The binder covered a mostly helical surface on a tail fiber assembly protein, where small and hydrophobic side chains lay among glutamates, with loops at the margins.

Target sequence: MYKLAENGVVRLSDSALIPLTEENRDYRFYLEWLAAGNEPEPQYTEAELAALAYAEGHVREIVWRDAQLVDVADQLLKIEDDDPTAFSTPANWRAYRVQLRAWTEGAVHYPDIAHRPVRPVGD

Starting minibinder, 67 residues: FPEALLVIALRLLRQFARRRADDDDDASSEDTRRYRRAVDQVFDEYEEYAEEHGGPAAALIRALRNQ

In silico complex, binder last:
């Protein structure tokens, strides 16, 4: 029985780390074991990969949300200055900002991109 | 997630962050800084969570940050 590792395979009977080279006799035994239809244990469990995926999503959403908060501030200033590139209303932008501030760990579906707060659109 | 899963997730996240920085020299100035700050924020959050729960994970998280 074997387990995948970053730079080789681990033989579970004695914890030997086997390098990925056919020059190594133990690696050739591993290849024969694979050819017999066996499968090694994965390097990481599904729980470990899920924790990583959540952390990756969390990092992505922090970056996105912070950029949106800057953009909200810019839009509100543009509206105050009667800048023709501004759109929507201060009420819509302030509501969006409230939703952005709540878009963090604990929010329903966080960090799923499909459930991000919806940015105001032009009329 | 159990504290052990948080430590593993942070270790892997750190590895991916280092590979990303190595691969992107030009765009790395601002976008990479934003990404790194977000990674640091997640480390802070996980470290704080681990301290509240009294296990050894907080010390492990601090050690990861210094690597």

The binder's first helix laid L5, I8, A9, L12, L13 and F16 along the target from Y44 to V59, with F1 resting nearby on target A51 and Y54. Its second helix gathered Y35, A38, V39, Q41, V42 and E45 around target H58, V59 and I62. All structures and binding changes here came from a prediction model's assessment of each interface, and none was measured.

Each mutant was built on the current lead, initially the starting design, and its edits were carried forward only where stated.

The first mutant was L13→H + Y46→L, and its predicted consequence for complex formation was a large loss. L13 had lain against target E56 and V59, while Y46 only grazed Y54, A55 and E105. The mutant could not be placed reliably. A polar histidine may have suited the greasy V59 poorly, but the two edits were not separated.

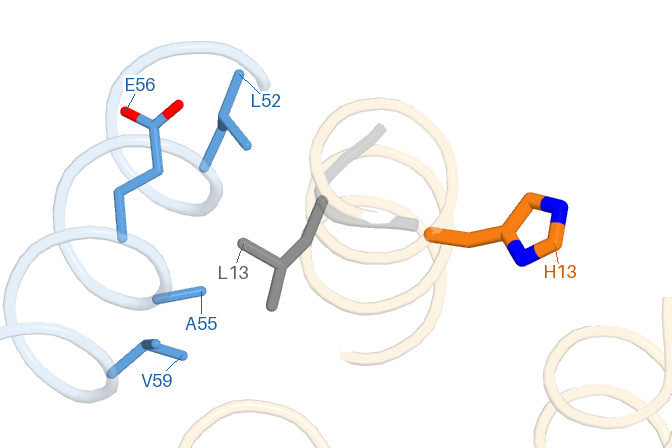
L13→H near target L52, A55, E56 and V59, with the mutant laid onto the earlier pose, the old side chain gray, the new one orange and target residues blue. Each close-up shows one of several predicted models, with close polar atoms joined by dashes; some don't hold up in repeat predictions, and the text doesn't count them.

Given R11→I + V42→F + Y46→W, the binder was expected to bind far worse. No dependable binding geometry emerged. R11 had only brushed target Y44, but V42 had sat against H58 and V59, where a phenyl ring, along with a larger ring at 46, may have crowded the interface.

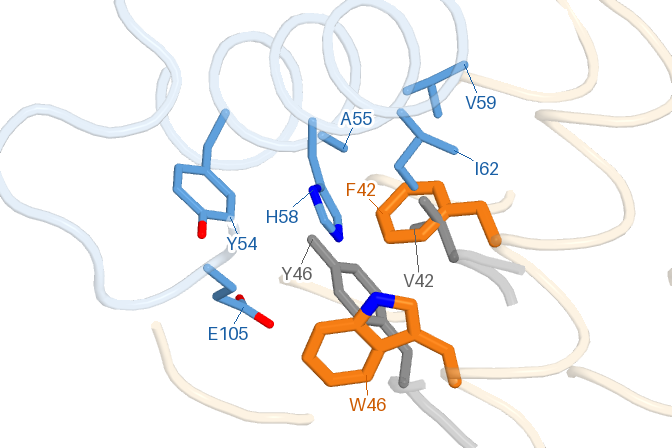
V42→F + Y46→W beside target Y54, A55, H58, V59, I62 and E105.

Compared with the current lead, the binder carrying F1→M + R34→L showed a gain in predicted affinity, and it became the new lead. M1 gave up the phenylalanine's contacts with target A51 and Y54, and L34 skimmed V63 as the arginine had. The contacts did not explain the gain, though the ring at position 1 appeared dispensable.

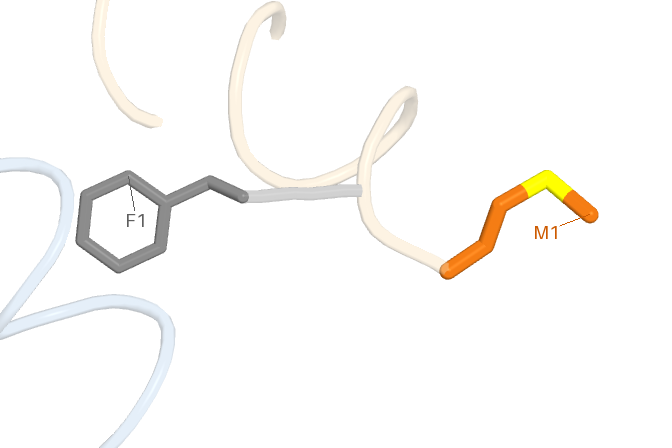
F1→M, with the old binder laid onto the new pose and no target residue near enough to draw.

Binding was modelled for Q15→K + Q41→M, which hurt it severely. K15 replaced a hydrogen bond to target E6 with a salt bridge, and M41 stayed against I62. Both looked chemically reasonable, so the contacts left the loss unexplained.

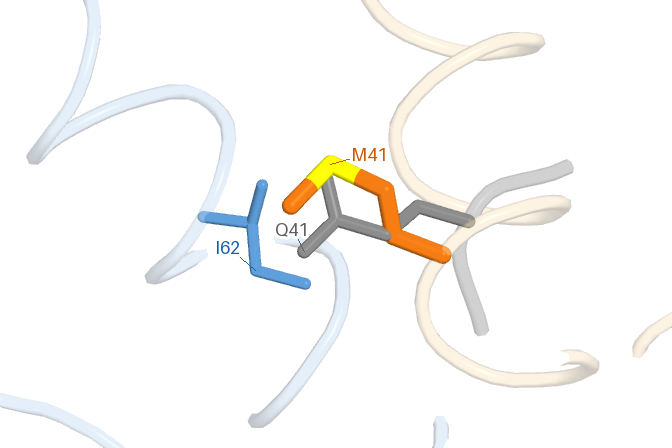
Q41→M next to target I62.

For E45→D + Y46→F, the computed result was essentially no difference. D45 kept the hydrogen bond to target H58 and remained near the like charge of E105. F46, lacking the hydroxyl, settled more closely against Y54 and A55 without evident benefit.

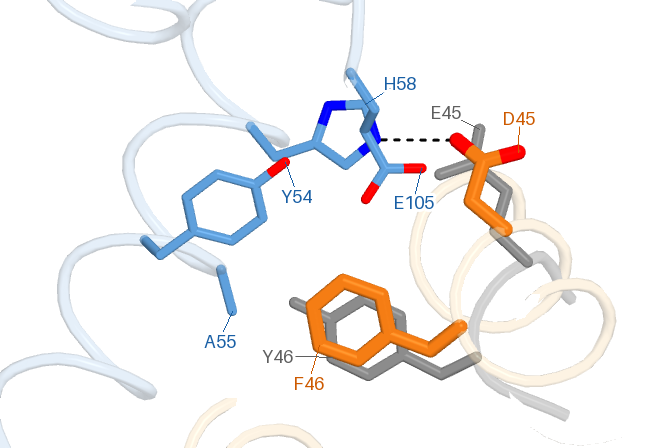
E45→D + Y46→F among target Y54, A55, H58 and E105.

With L5→Q + A27→P, the binder was predicted to bind worse. L5 had covered target A47 and E48, whereas Q5 held only A47. Loop position 27 made no lasting contact either way, so lost packing at 5 or a stiffer loop could have been responsible.

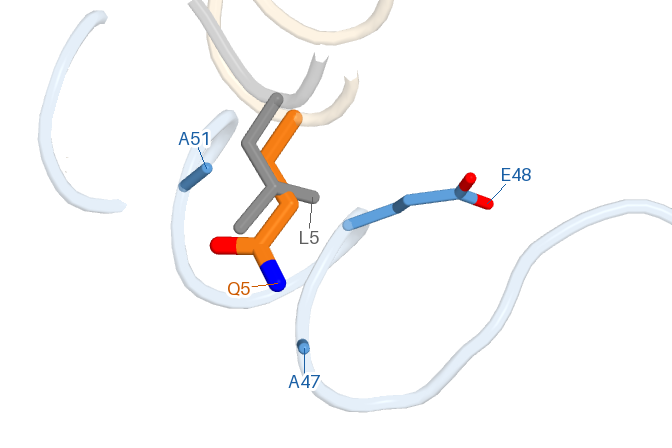
L5→Q near target A47, E48 and A51.

The mutant carrying F16→I + R19→Q + L34→P gained predicted affinity over the current lead and replaced it. I16 kept the phenylalanine's contact with target L52, Q19 gave up a salt bridge to E6, and P34 still only grazed V63. A compact aliphatic side chain may have fitted L52 better, or proline may have reshaped the beginning of the second helix, but no edit was tested alone.

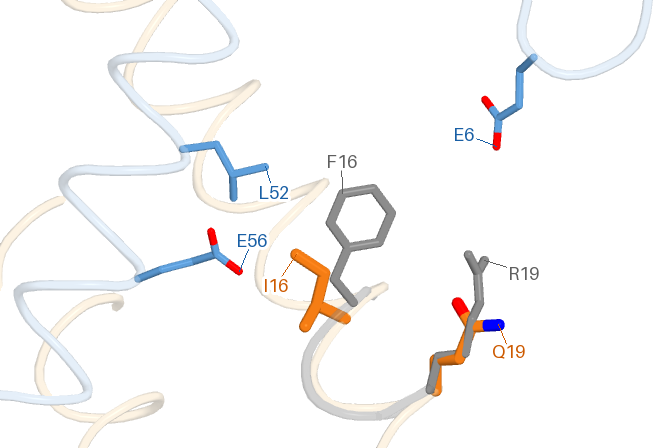
F16→I + R19→Q with target E6, L52 and E56.

Next came L5→E + D31→E, which hurt modelled binding. E5 still touched target A47 and E48, but brought a negative charge beside that glutamate. Repulsion was a possible contributor, although the accompanying loop edit, which made no steady contact, could also have mattered.

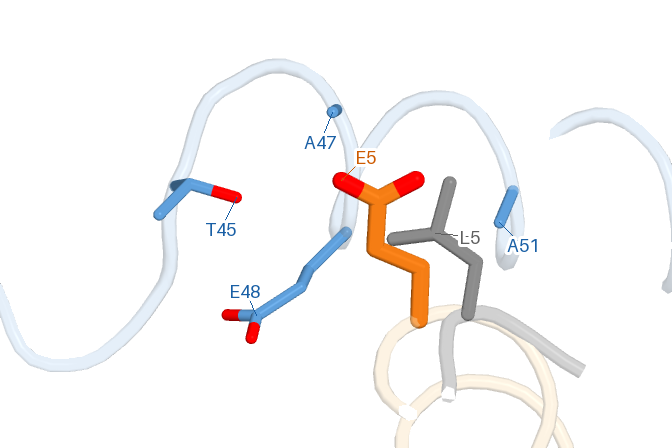
L5→E beside target T45, A47, E48 and A51.

The outcome predicted for D22→A + Y46→F was a loss. Position 22 stayed off the target, and F46 leaned on target A55 where the tyrosine had made only glancing contacts. Nothing in that exchange accounted for the decline.

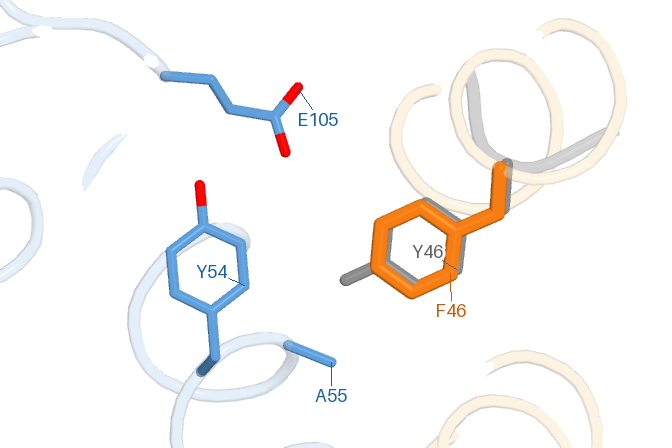
Y46→F near target Y54, A55 and E105.

Given L5→E + I8→V, the binder was expected to bind about as well as the current lead. E5 retained target A47 and E48, and the smaller V8 retained Y44 and E48. Binder A9 picked up L52 while L13 let go of E56, suggesting a small shift of the helix. Charge repulsion at position 5 was therefore not always costly in the model.

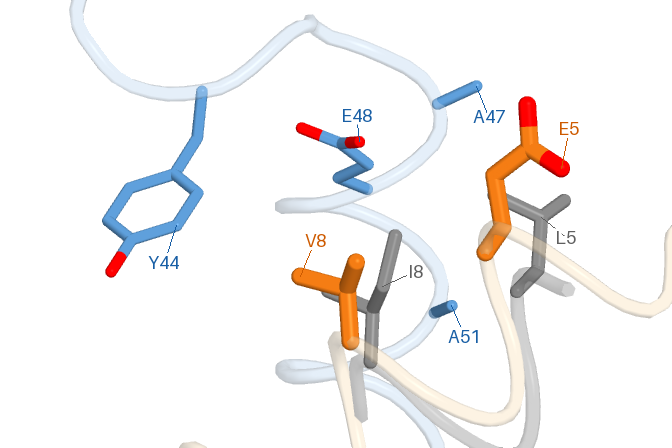
L5→E + I8→V against target Y44, A47, E48 and A51.

Tried again on the current lead, E45→D + Y46→F showed no appreciable change in predicted affinity. D45 preserved the bond to target H58 and now also pressed against E105, while F46 met Y54 and A55. The closer packing still left an acid beside an acid.

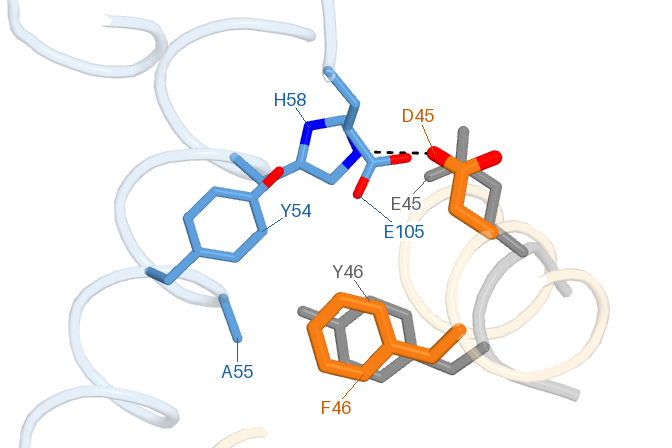
E45→D + Y46→F with target Y54, A55, H58 and E105.

Binding was computed for I8→V + D31→E, which neither helped nor hurt. Valine, branched like isoleucine but a carbon shorter, still reached target Y44 and E48. Position 31 remained away from the interface.

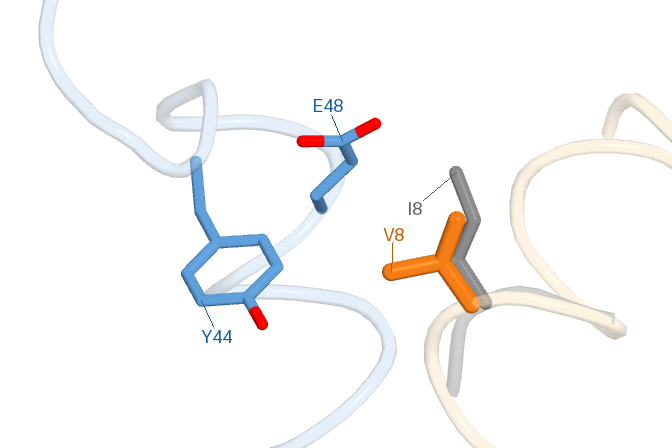
I8→V beside target Y44 and E48.

For L5→M + A9→Q, the predicted effect on complex formation was a large loss. The model found no trustworthy placement. L5 had rested on target A47 and E48, and A9 had faced A51. Two opposed alanines implied a close approach, probably with little room for glutamine, though the methionine could not be cleared of blame.

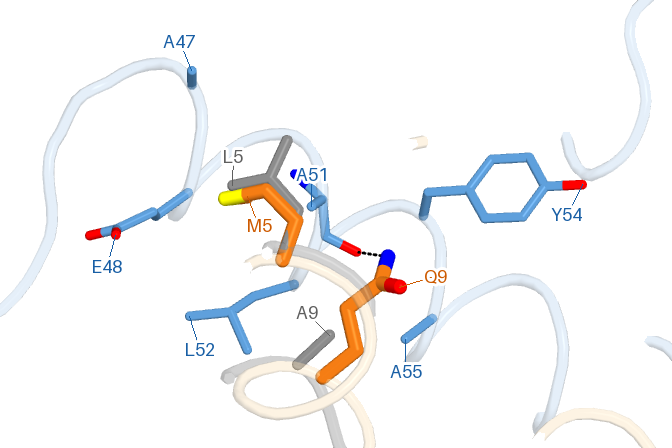
L5→M + A9→Q near target A47, E48, A51, L52, Y54 and A55.

With I8→V + E45→D, the binder was predicted to bind much as before. Both shorter side chains kept their partners, V8 with target Y44 and E48, and D45 with H58, still close to E105. Binder Y46 also settled onto A55, to no visible advantage.

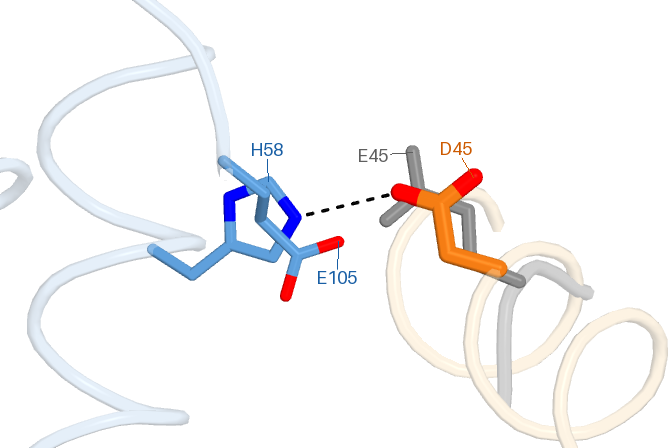
E45→D next to target H58 and E105.

Relative to the current lead, L5→E + D25→P left computed affinity about unchanged. E5 held target A47 but lost E48, binder A9 gained L52, and P25 stayed clear of the target. Both neutral L5→E mutants had gained that A9 contact, which may have compensated for the missing leucine.

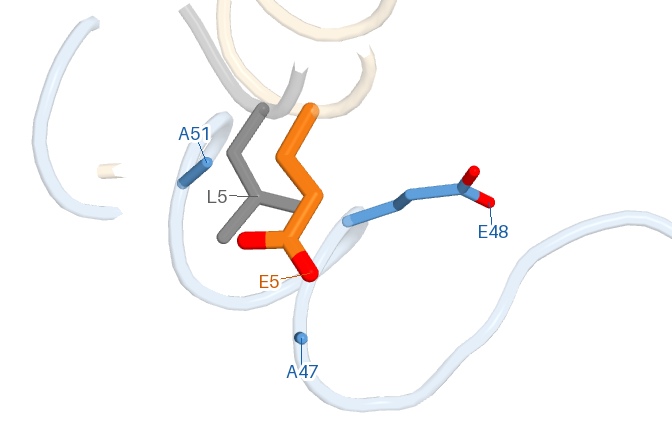
L5→E near target A47, E48 and A51.

Modelling I8→V + D25→P + Y46→F showed that the combination hurt binding. V8 kept target Y44 and E48, P25 had no lasting partner, and F46 lay on A55. Each edit had appeared in a neutral mutant, and the contacts gave no clear cause. Across the run, Y46→F was neutral when paired with E45→D and accompanied a loss otherwise.

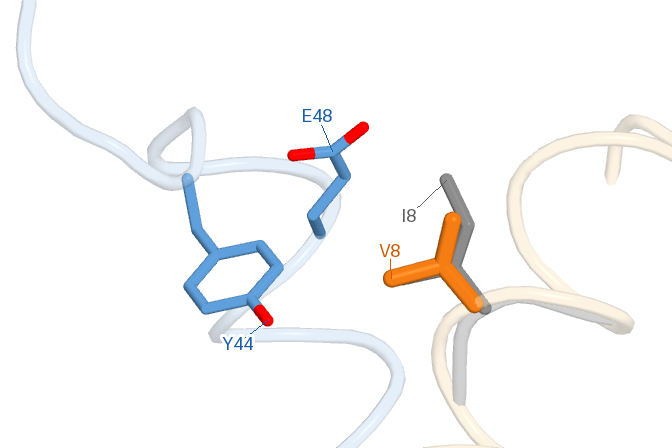
I8→V with target Y44 and E48.

The predicted consequence of R11→M + L12→I + E45→P was a large loss. No reliable complex was modelled. R11 had been marginal, but L12 had spanned target Y44 and L52, and E45 had bonded to H58. Proline could not supply that bond and may have bent the second helix, while isoleucine's different branching may have disturbed the packing.

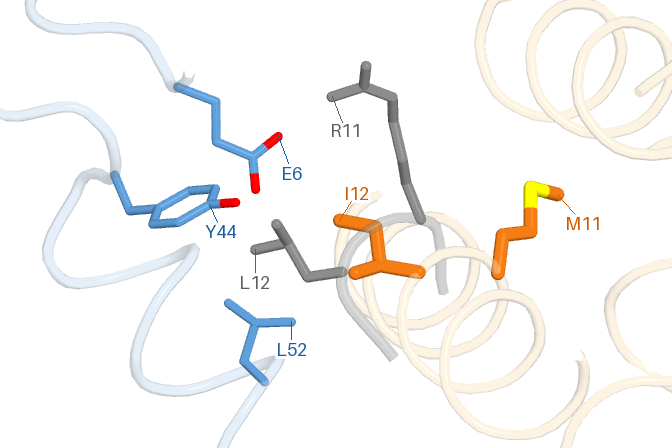
R11→M + L12→I near target E6, Y44 and L52.

The best design was the F16→I + R19→Q + L34→P mutant, which differed from the start by F1→M + F16→I + R19→Q + R34→P. It was predicted to bind far better than the start, with a confidently modelled interface.

Final sequence: MPEALLVIALRLLRQIARQRADDDDDASSEDTRPYRRAVDQVFDEYEEYAEEHGGPAAALIRALRNQ

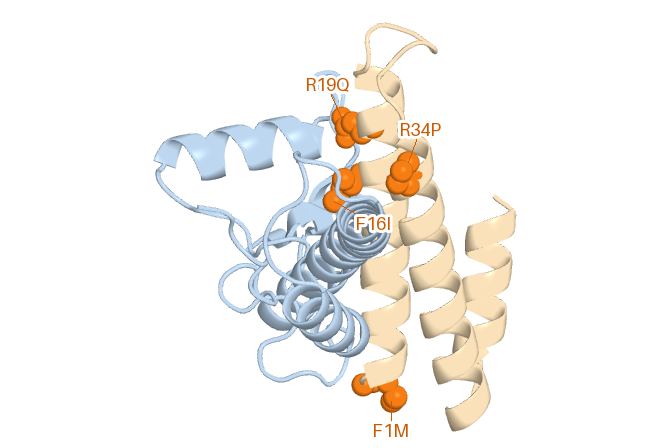
The whole final complex, with the target pale blue, the binder pale orange and side chains that differ from the start as orange spheres.

The predictions favored a compact, largely hydrophobic face on two helices. On the first, that meant leucine at 5 against target A47 and E48, isoleucine or valine at 8 against Y44 and E48, and a small residue at 9 opposite A51. L12 and I16 covered target L52, L13 reached E56 and V59, and Q15 bonded to E6. On the second, Y35, A38, V39 and V42 surrounded target V59, with A38 and Q41 on I62. Glutamate or aspartate at 45 bonded to H58, and tyrosine remained the safer choice at 46. Neither a ring at position 1 nor a salt bridge from 19 was needed.

The predictions argued against extra bulk at 9 or 42, histidine at 13, proline at 45 and the Q15→K + Q41→M pair, while polar replacements at 5 ranged from neutral to harmful. Because every edit came with others, these preferences remained inferences from combinations.